# Designing a minibinder for an ArsR-type helix-turn-helix domain

This site asks a binder to cover a broad stretch of greasy helical surface that is interrupted by charged side chains and a loop with exposed backbone. Burying the nonpolar parts is favorable, but any polar group buried along with them gives up its water and needs a new partner. The target is an HTH arsR-type domain-containing protein from Gemmatimonadota, possibly a single domain of it, and the binder is a helical protein of 65 residues.

Target sequence: MPNTHLVRAIEPAALARAADIIKLLGHAERLKIVEVLENNAATVTEIQDALDLPQAIVSQHLAKMRGCDIVAARRDGNHVYYRIVEPKVHHILNCIRHCDT

Starting binder sequence: SSSEDLFLHVLRGLASPIDIYESGNKDESAVIKIVEKLLEKVPDNPDLRRFVIEIGSAIIAEMRQ

The two are predicted to dock like this:
């Protein structure tokens, strides 16, 4: 039975999660890294080349995003690939896409 | 791009009401004021306006619990 008196209620855990994501993505370089990863997993070197950023900077951002469960690392042969694992990130990126139209 | 700059600005702007929420401060007026100021900067962007309103509303709802 739908509960019409609970419109707009967000569970505290869901709000806390959204808050963590918003604060993490409120950094220009992290937002751009997430854009690189949007359609394909990538290695640190691929992210470096795409964004013209030093390895240490990319690694530090990836570590922060991994610690917040935004991205995950997976070994595939001799390479480590990062991919987005938080679905809310894709939603946020779609907002950017619509802003341009 | 200007769209990416605007989005980044909104995300950073939402940090303040989030900090109020996380501190346990129940100052709804401060949250509302910040949200209204952010909405002034995104008048022609319905998806981004909705996002700001949803976060602001969720914070207010939690303050009232």
């Amino acid at each position: 039975m739908p509960n019409t008196h609970l419109v707009r209620a967000i569970e505290p855990a869901a709000l806390a999660r959204a808050a963590d994501i918003i604060k993490l993505l409120g950094h220009a370089e992290r937002l751009k890294i997430v854009e690189v990863l949007e359609n394909n997993a990538a290695t640190v070197t691929e992210i470096q080349d795409a964004l013209d950023l030093p390895q240490a900077i990319v690694s530090q951002h990836l570590a922060k995003m991994r610690g917040c469960d935004i991205v995950a690392a997976r070994r595939d042969g001799n390479h480590v690939y990062y991919r987005i694992v938080e679905p809310k990130v894709h939603h946020i990126l779609n907002c950017i896409r619509h802003c341009d139209t | 791009s200007s769209s990416e700059d605007l989005f980044l600005h909104v995300l950073r702007g939402l940090a303040s009401p989030i900090d109020i929420y996380e501190s346990g401060n129940k100052d709804e007026s401060a949250v509302i004021k910040i949200v209204e100021k952010l909405l002034e900067k995104v008048p022609d962007n319905p998806d981004l306006r909705r996002f700001v309103i949803e976060i602001g509303s969720a914070i207010i709802a939690e303050m009232r619990q």

All structures and changes in binding described here are computed, with nothing measured in the lab.

The starting binder meets the target mainly through its helices 1 and 3 and the loop before helix 3. These face the target's helix from P12 to L25, the segment from G26 to E35, and the C-terminal stretch from I92 to D100. Each mutant is built from, and compared with, the best design so far, called the reference.

## Around the target's I22, K23 and G26

The mutation E22→L, in the binder's helix 1, gives a far poorer predicted binder. The glutamate forms a salt bridge with the target's K23, although it also lies near the like charge of the target's D20. Leucine removes both attraction and repulsion, and the mutant cannot be placed reliably on the target. The likely reading is that the salt bridge is worth more than the repulsion costs.

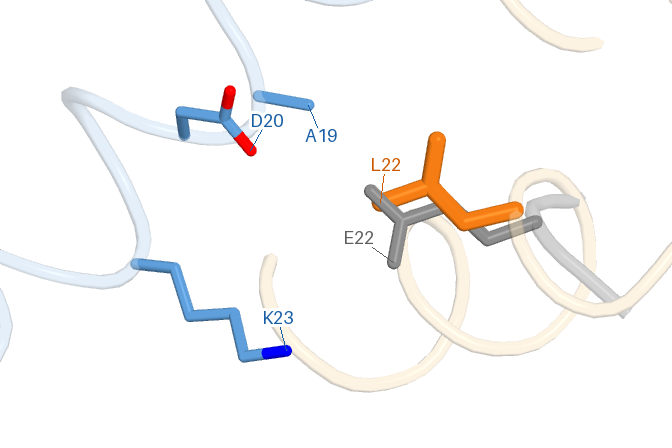
E22→L near the target's A19, D20 and K23, with the old side chain in gray, the new one in orange and target residues in blue. The close-ups each come from a single predicted structure, whose polar contacts are dashed; some don't hold up in repeat predictions, and the text doesn't count them.

With I55→V in helix 3, the design is a poorer predicted binder. Both side chains rest against the target's I22, so the contact partner is unchanged. Valine is one carbon shorter, however, and probably fills the space beside that isoleucine less completely.

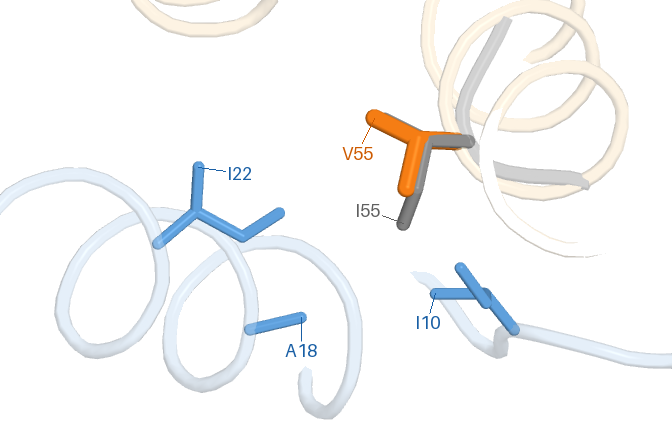
I55→V beside the target's I10, A18 and I22.

R12→V, in helix 1, also makes a poorer predicted binder. The arginine lies against the target's G26 and hydrogen bonds to its backbone. Valine keeps the touch but has no side-chain donor, which suggests that satisfying this stretch of target backbone adds something that simple contact does not.

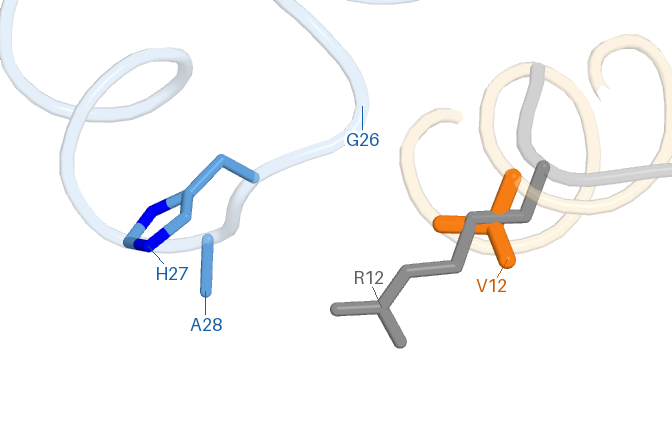
R12→V at the target's loop, showing G26, H27 and A28.

## The target's C-terminal helix and tail

The L48→Q mutant, changed in helix 3, is a much poorer predicted binder. Leucine only grazes the target's C99, whereas glutamine meets the target's I96, and the binder's D47 loses its contact with the target's H98. So faint an original contact hardly explains the size of the loss. An amide may be ill suited to these nonpolar surroundings, or the leucine may support the binder's own fold.

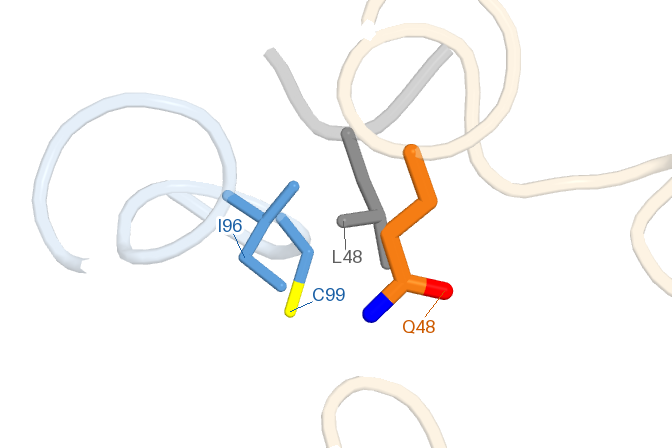
L48→Q with the target's I96 and C99.

F51→A, one turn along helix 3, yields a far poorer predicted binder. The phenylalanine spans the target's I22 and I92, linking two helices that are distant in sequence. With only a methyl group there, the prediction finds no trustworthy arrangement of the complex. The ring probably fills a central hydrophobic space that alanine leaves empty.

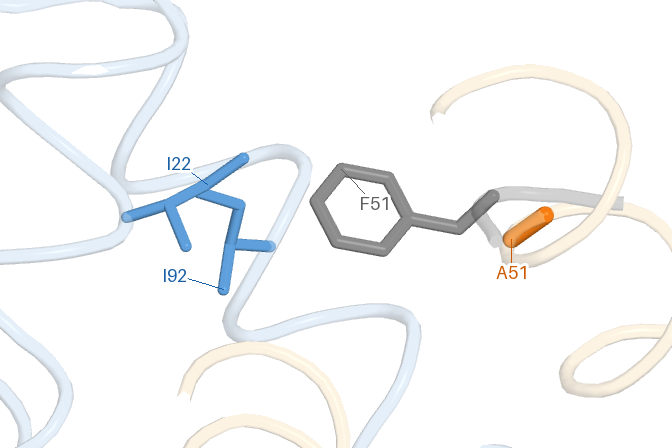
F51→A overlaid on the reference pose, with the target's I22 and I92.

L48→R produces a much poorer predicted binder as well. In place of leucine's faint touch on the target's C99, arginine lies against the target's I96 and hydrogen bonds to its backbone, while the main chain at this position bonds to that of the target's C95. The binder's F7 gains the target's R97 but loses I92, and the binder's V10 and L11 reach the target's I96.

These new contacts seem to reflect a rearranged, less favorable fit. Taken with the glutamine mutant, the result suggests that position 48 prefers a nonpolar side chain, even where a polar one can find hydrogen bonds.

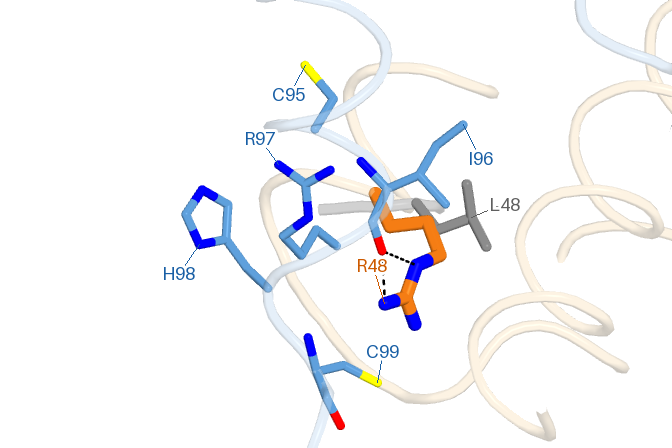
L48→R alongside the target's C95, I96, R97, H98 and C99.

N45→Y, in the loop before helix 3, gives a better predicted binder and becomes the reference. Asparagine touches only the target's C99, while tyrosine covers both C99 and I96. Nearby, the binder's D44 gains a main-chain hydrogen bond to the target's D100, its P46 meets the target's H98, and its F7 reaches the target's L93, although its L11 leaves the target's G26. The broad ring plausibly shields this nonpolar patch better than a small amide and helps the tail settle against the loop.

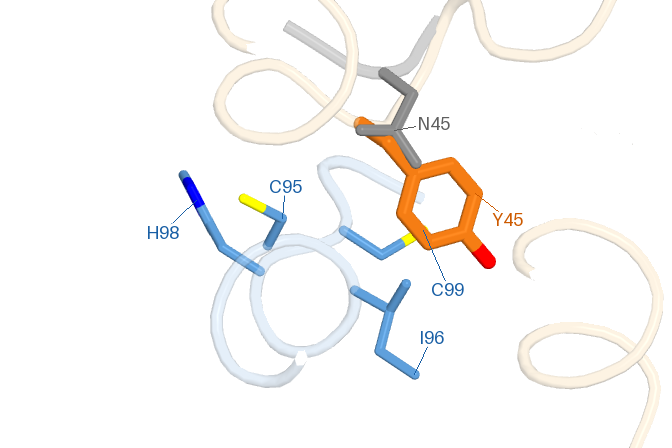
N45→Y facing the target's C95, I96, H98 and C99.

## The patch around the target's L31 and I92, and the site's margins

Adding F7→L in helix 1 makes a better predicted binder again, so the reference now carries both Y45 and L7. Leucine keeps the phenylalanine's contacts with the target's L31, I92 and I96 and gives up L93. Its neighbors gain: the binder's L8 and L11 both reach the target's L31, and L11 also meets the target's I92. The binder's P46 loses the target's H98. The smaller side chain appears to let helix 1 seat more snugly on the hydrophobic patch.

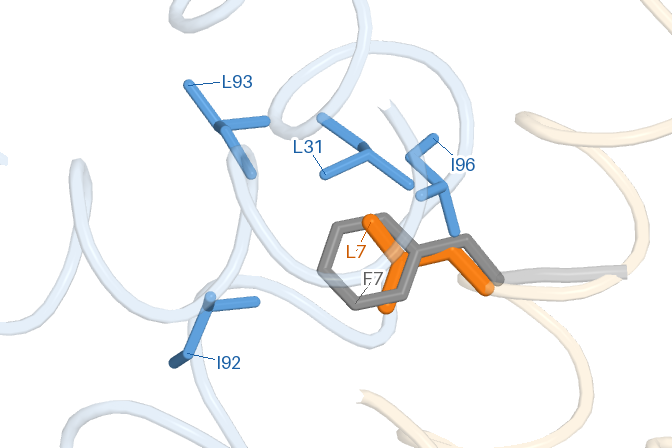
F7→L among the target's L31, I92, L93 and I96.

The E54→K mutant, altered in helix 3, is an essentially unchanged predicted binder and is not kept. Glutamate just brushes the target's I10, and lysine lies more fully against it. Neither forms a salt bridge with the target, which may be why reversing the charge matters so little.

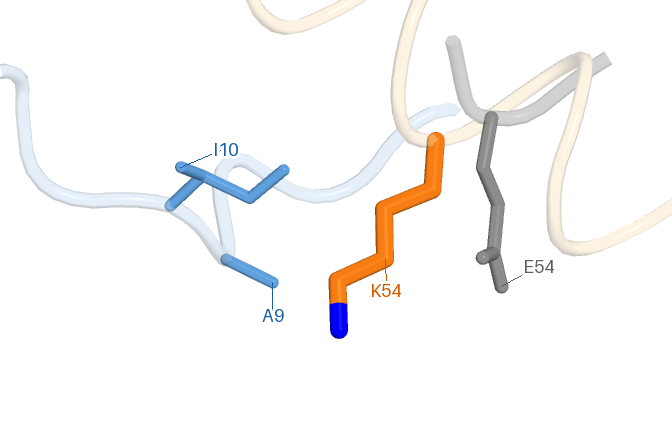
E54→K next to the target's A9 and I10.

L7→I results in a far poorer predicted binder. Isoleucine still meets the target's L31 and I96 but misses I92. The binder's L8 and L11 come away from the target's L31, and at the target's I96 the binder's L48 gains a contact as its S3 loses one. Since the two side chains are isomers, shape is the likely cause: isoleucine branches close to the backbone and may keep the helix from seating as it does with leucine.

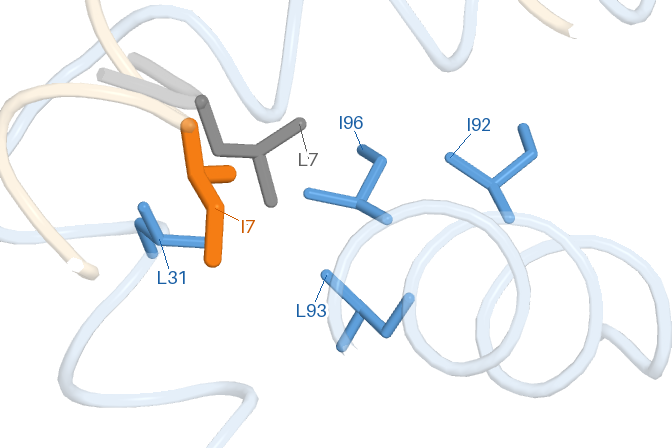
L7→I with the target's L31, I92, L93 and I96.

S3→V, near the start of helix 1, leaves a comparable predicted binder, and the reference stands. Serine and valine both touch the target's I96. A more hydrophobic side chain brings no evident benefit, perhaps because this end of the helix remains largely exposed to water.

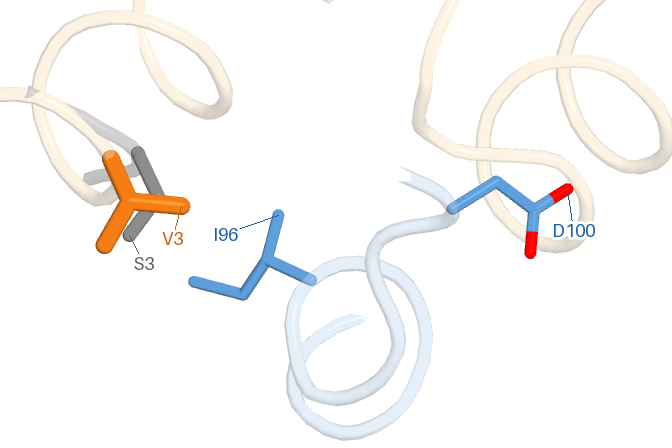
S3→V near the target's I96 and D100.

## The hydrophobic face from the target's L15 to I96

With I59→W in helix 3, the mutant is a much poorer predicted binder. Isoleucine rests on the target's L15, and tryptophan extends from there to the target's A19. The contacts alone do not account for the loss. One possibility is that the bulky indole crowds a space suited to an aliphatic side chain.

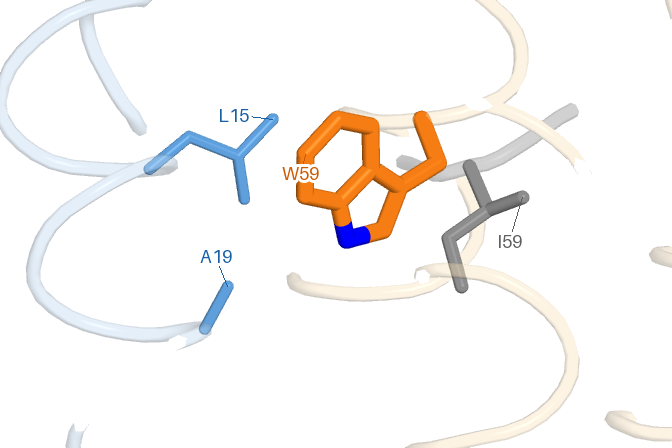
I59→W against the target's L15 and A19.

A far poorer predicted binder also comes from L11→F in helix 1. The leucine sits at the heart of the interface, among the target's I22, L25, L31 and I92. Phenylalanine retains I22, L25 and I92 but loses L31. The chemistry remains hydrophobic, so the flat, larger ring is probably the wrong shape for this cluster.

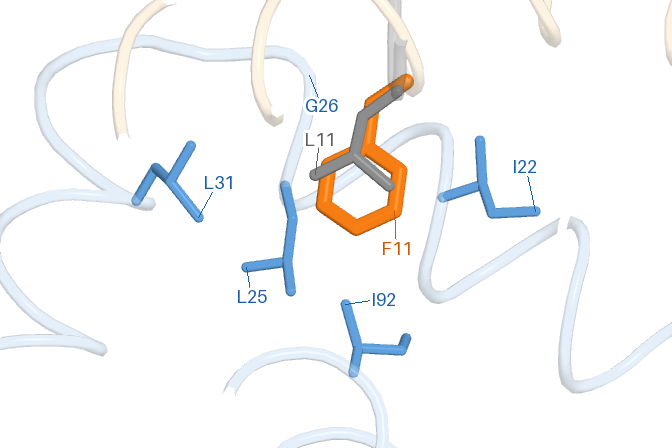
L11→F surrounded by the target's I22, L25, G26, L31 and I92.

The L7→Y mutant is likewise a much poorer predicted binder. Tyrosine abandons the target's L31 and I92 and lies against I96 and R97 instead. The binder's L8 and L11 lose the target's L31, while its L11 and L48 gain the target's I96 and its S3 loses that contact.

Phenylalanine can reach L31 and I92 from this position, so the ring alone is unlikely to be the whole problem. The hydroxyl may be too long or too polar for the patch. Of the residues tried here, the two that fare worst, isoleucine and tyrosine, both lose the target's I92.

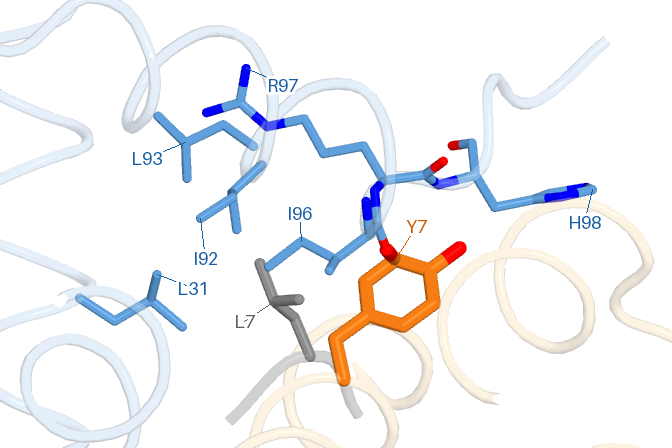
L7→Y with the target's L31, I92, L93, I96, R97 and H98.

## Along the flanks of binder helix 1

S3→R gives neither a better nor a poorer predicted binder and is left out. Arginine keeps serine's contact with the target's I96 and adds hydrogen bonds to the backbone of the target's I96 and R97. Such exposed bonds may do little more than replace those made by water. Serine, valine and arginine all perform similarly here.

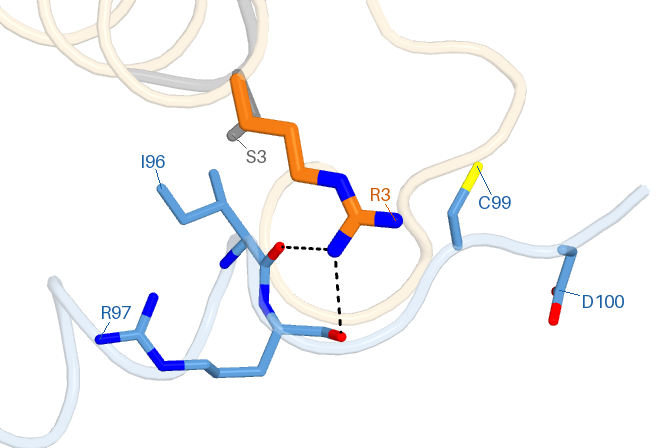
S3→R beside the target's I96, R97, C99 and D100.

After I18→L, the design is about as good a predicted binder as the reference, which is retained. Leucine keeps the target's A19 and I22 but loses K23, and the binder's Y45 slips off the target's I96. The swap between isomers that is so costly at position 7 is tolerated here, presumably because this surface constrains shape less tightly.

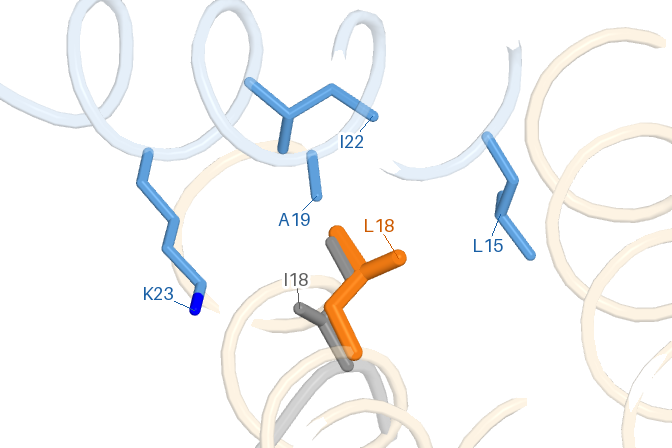
I18→L with the target's L15, A19, I22 and K23.

L8→V makes a roughly equivalent predicted binder and is not adopted. Valine stays in touch with the target's H27, A28 and L31 but no longer reaches G26, and the binder's L11 loses the target's L31. A shorter aliphatic side chain seems sufficient here. The result also cautions against blaming the loss with L11→F solely on its missing L31 contact.

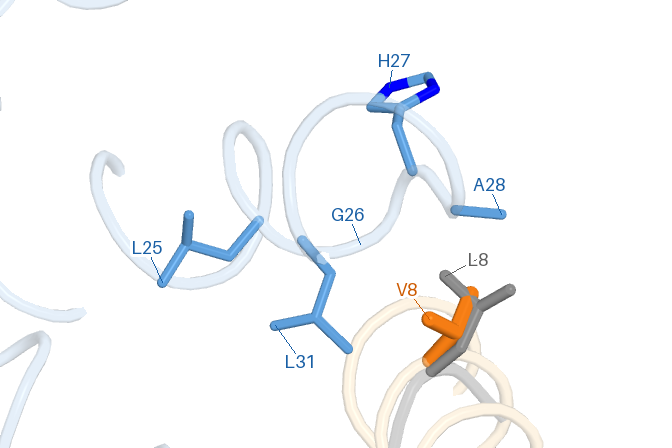
L8→V along the target's L25, G26, H27, A28 and L31.

## What the target asks of a binder

The best design overall carries F7→L/N45→Y. It is a far better predicted binder than the starting design, and its interface is modelled with confidence.

Final binder sequence: SSSEDLLLHVLRGLASPIDIYESGNKDESAVIKIVEKLLEKVPDYPDLRRFVIEIGSAIIAEMRQ

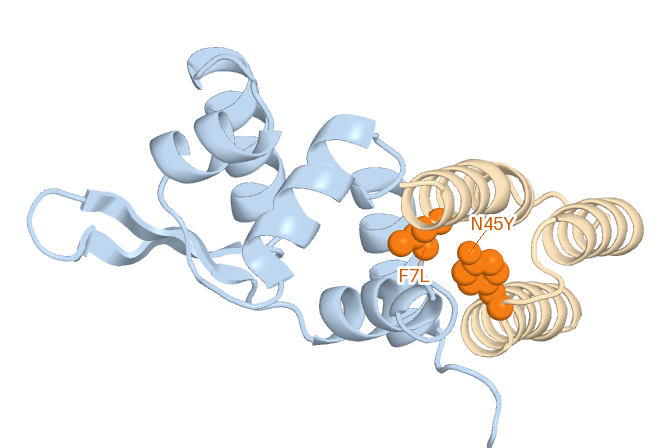
The whole final complex, with the target in pale blue, the binder in pale orange and the side chains that differ from the start as orange spheres.

The predictions favor a closely fitted hydrophobic center over the target's I22, L25, L31, I92 and I96. On the binder, that means leucine at positions 7 and 11, the large ring of F51 between the target's I22 and I92, and isoleucine over valine at 55. They also favor isoleucine at 59 against the target's L15, a nonpolar leucine at 48, and tyrosine at 45 over the target's I96 and C99.

Around that center, the preferred polar residues are the binder's R12, which bonds to the backbone of the target's G26, and its E22, which pairs with the target's K23. The binder's D19 also pairs with that lysine, though its contribution is untested. Binder positions 3, 8, 18 and 54 accept the substitutions tried with little predicted change.

The models argue against shrinking binder residues 51 or 55, putting bulky rings at 11 or 59, using isoleucine or tyrosine at 7, making 48 polar, or trading R12 or E22 for an aliphatic residue. On this surface, predicted binding appears to depend more on how well each side chain fits than on how many target residues it touches.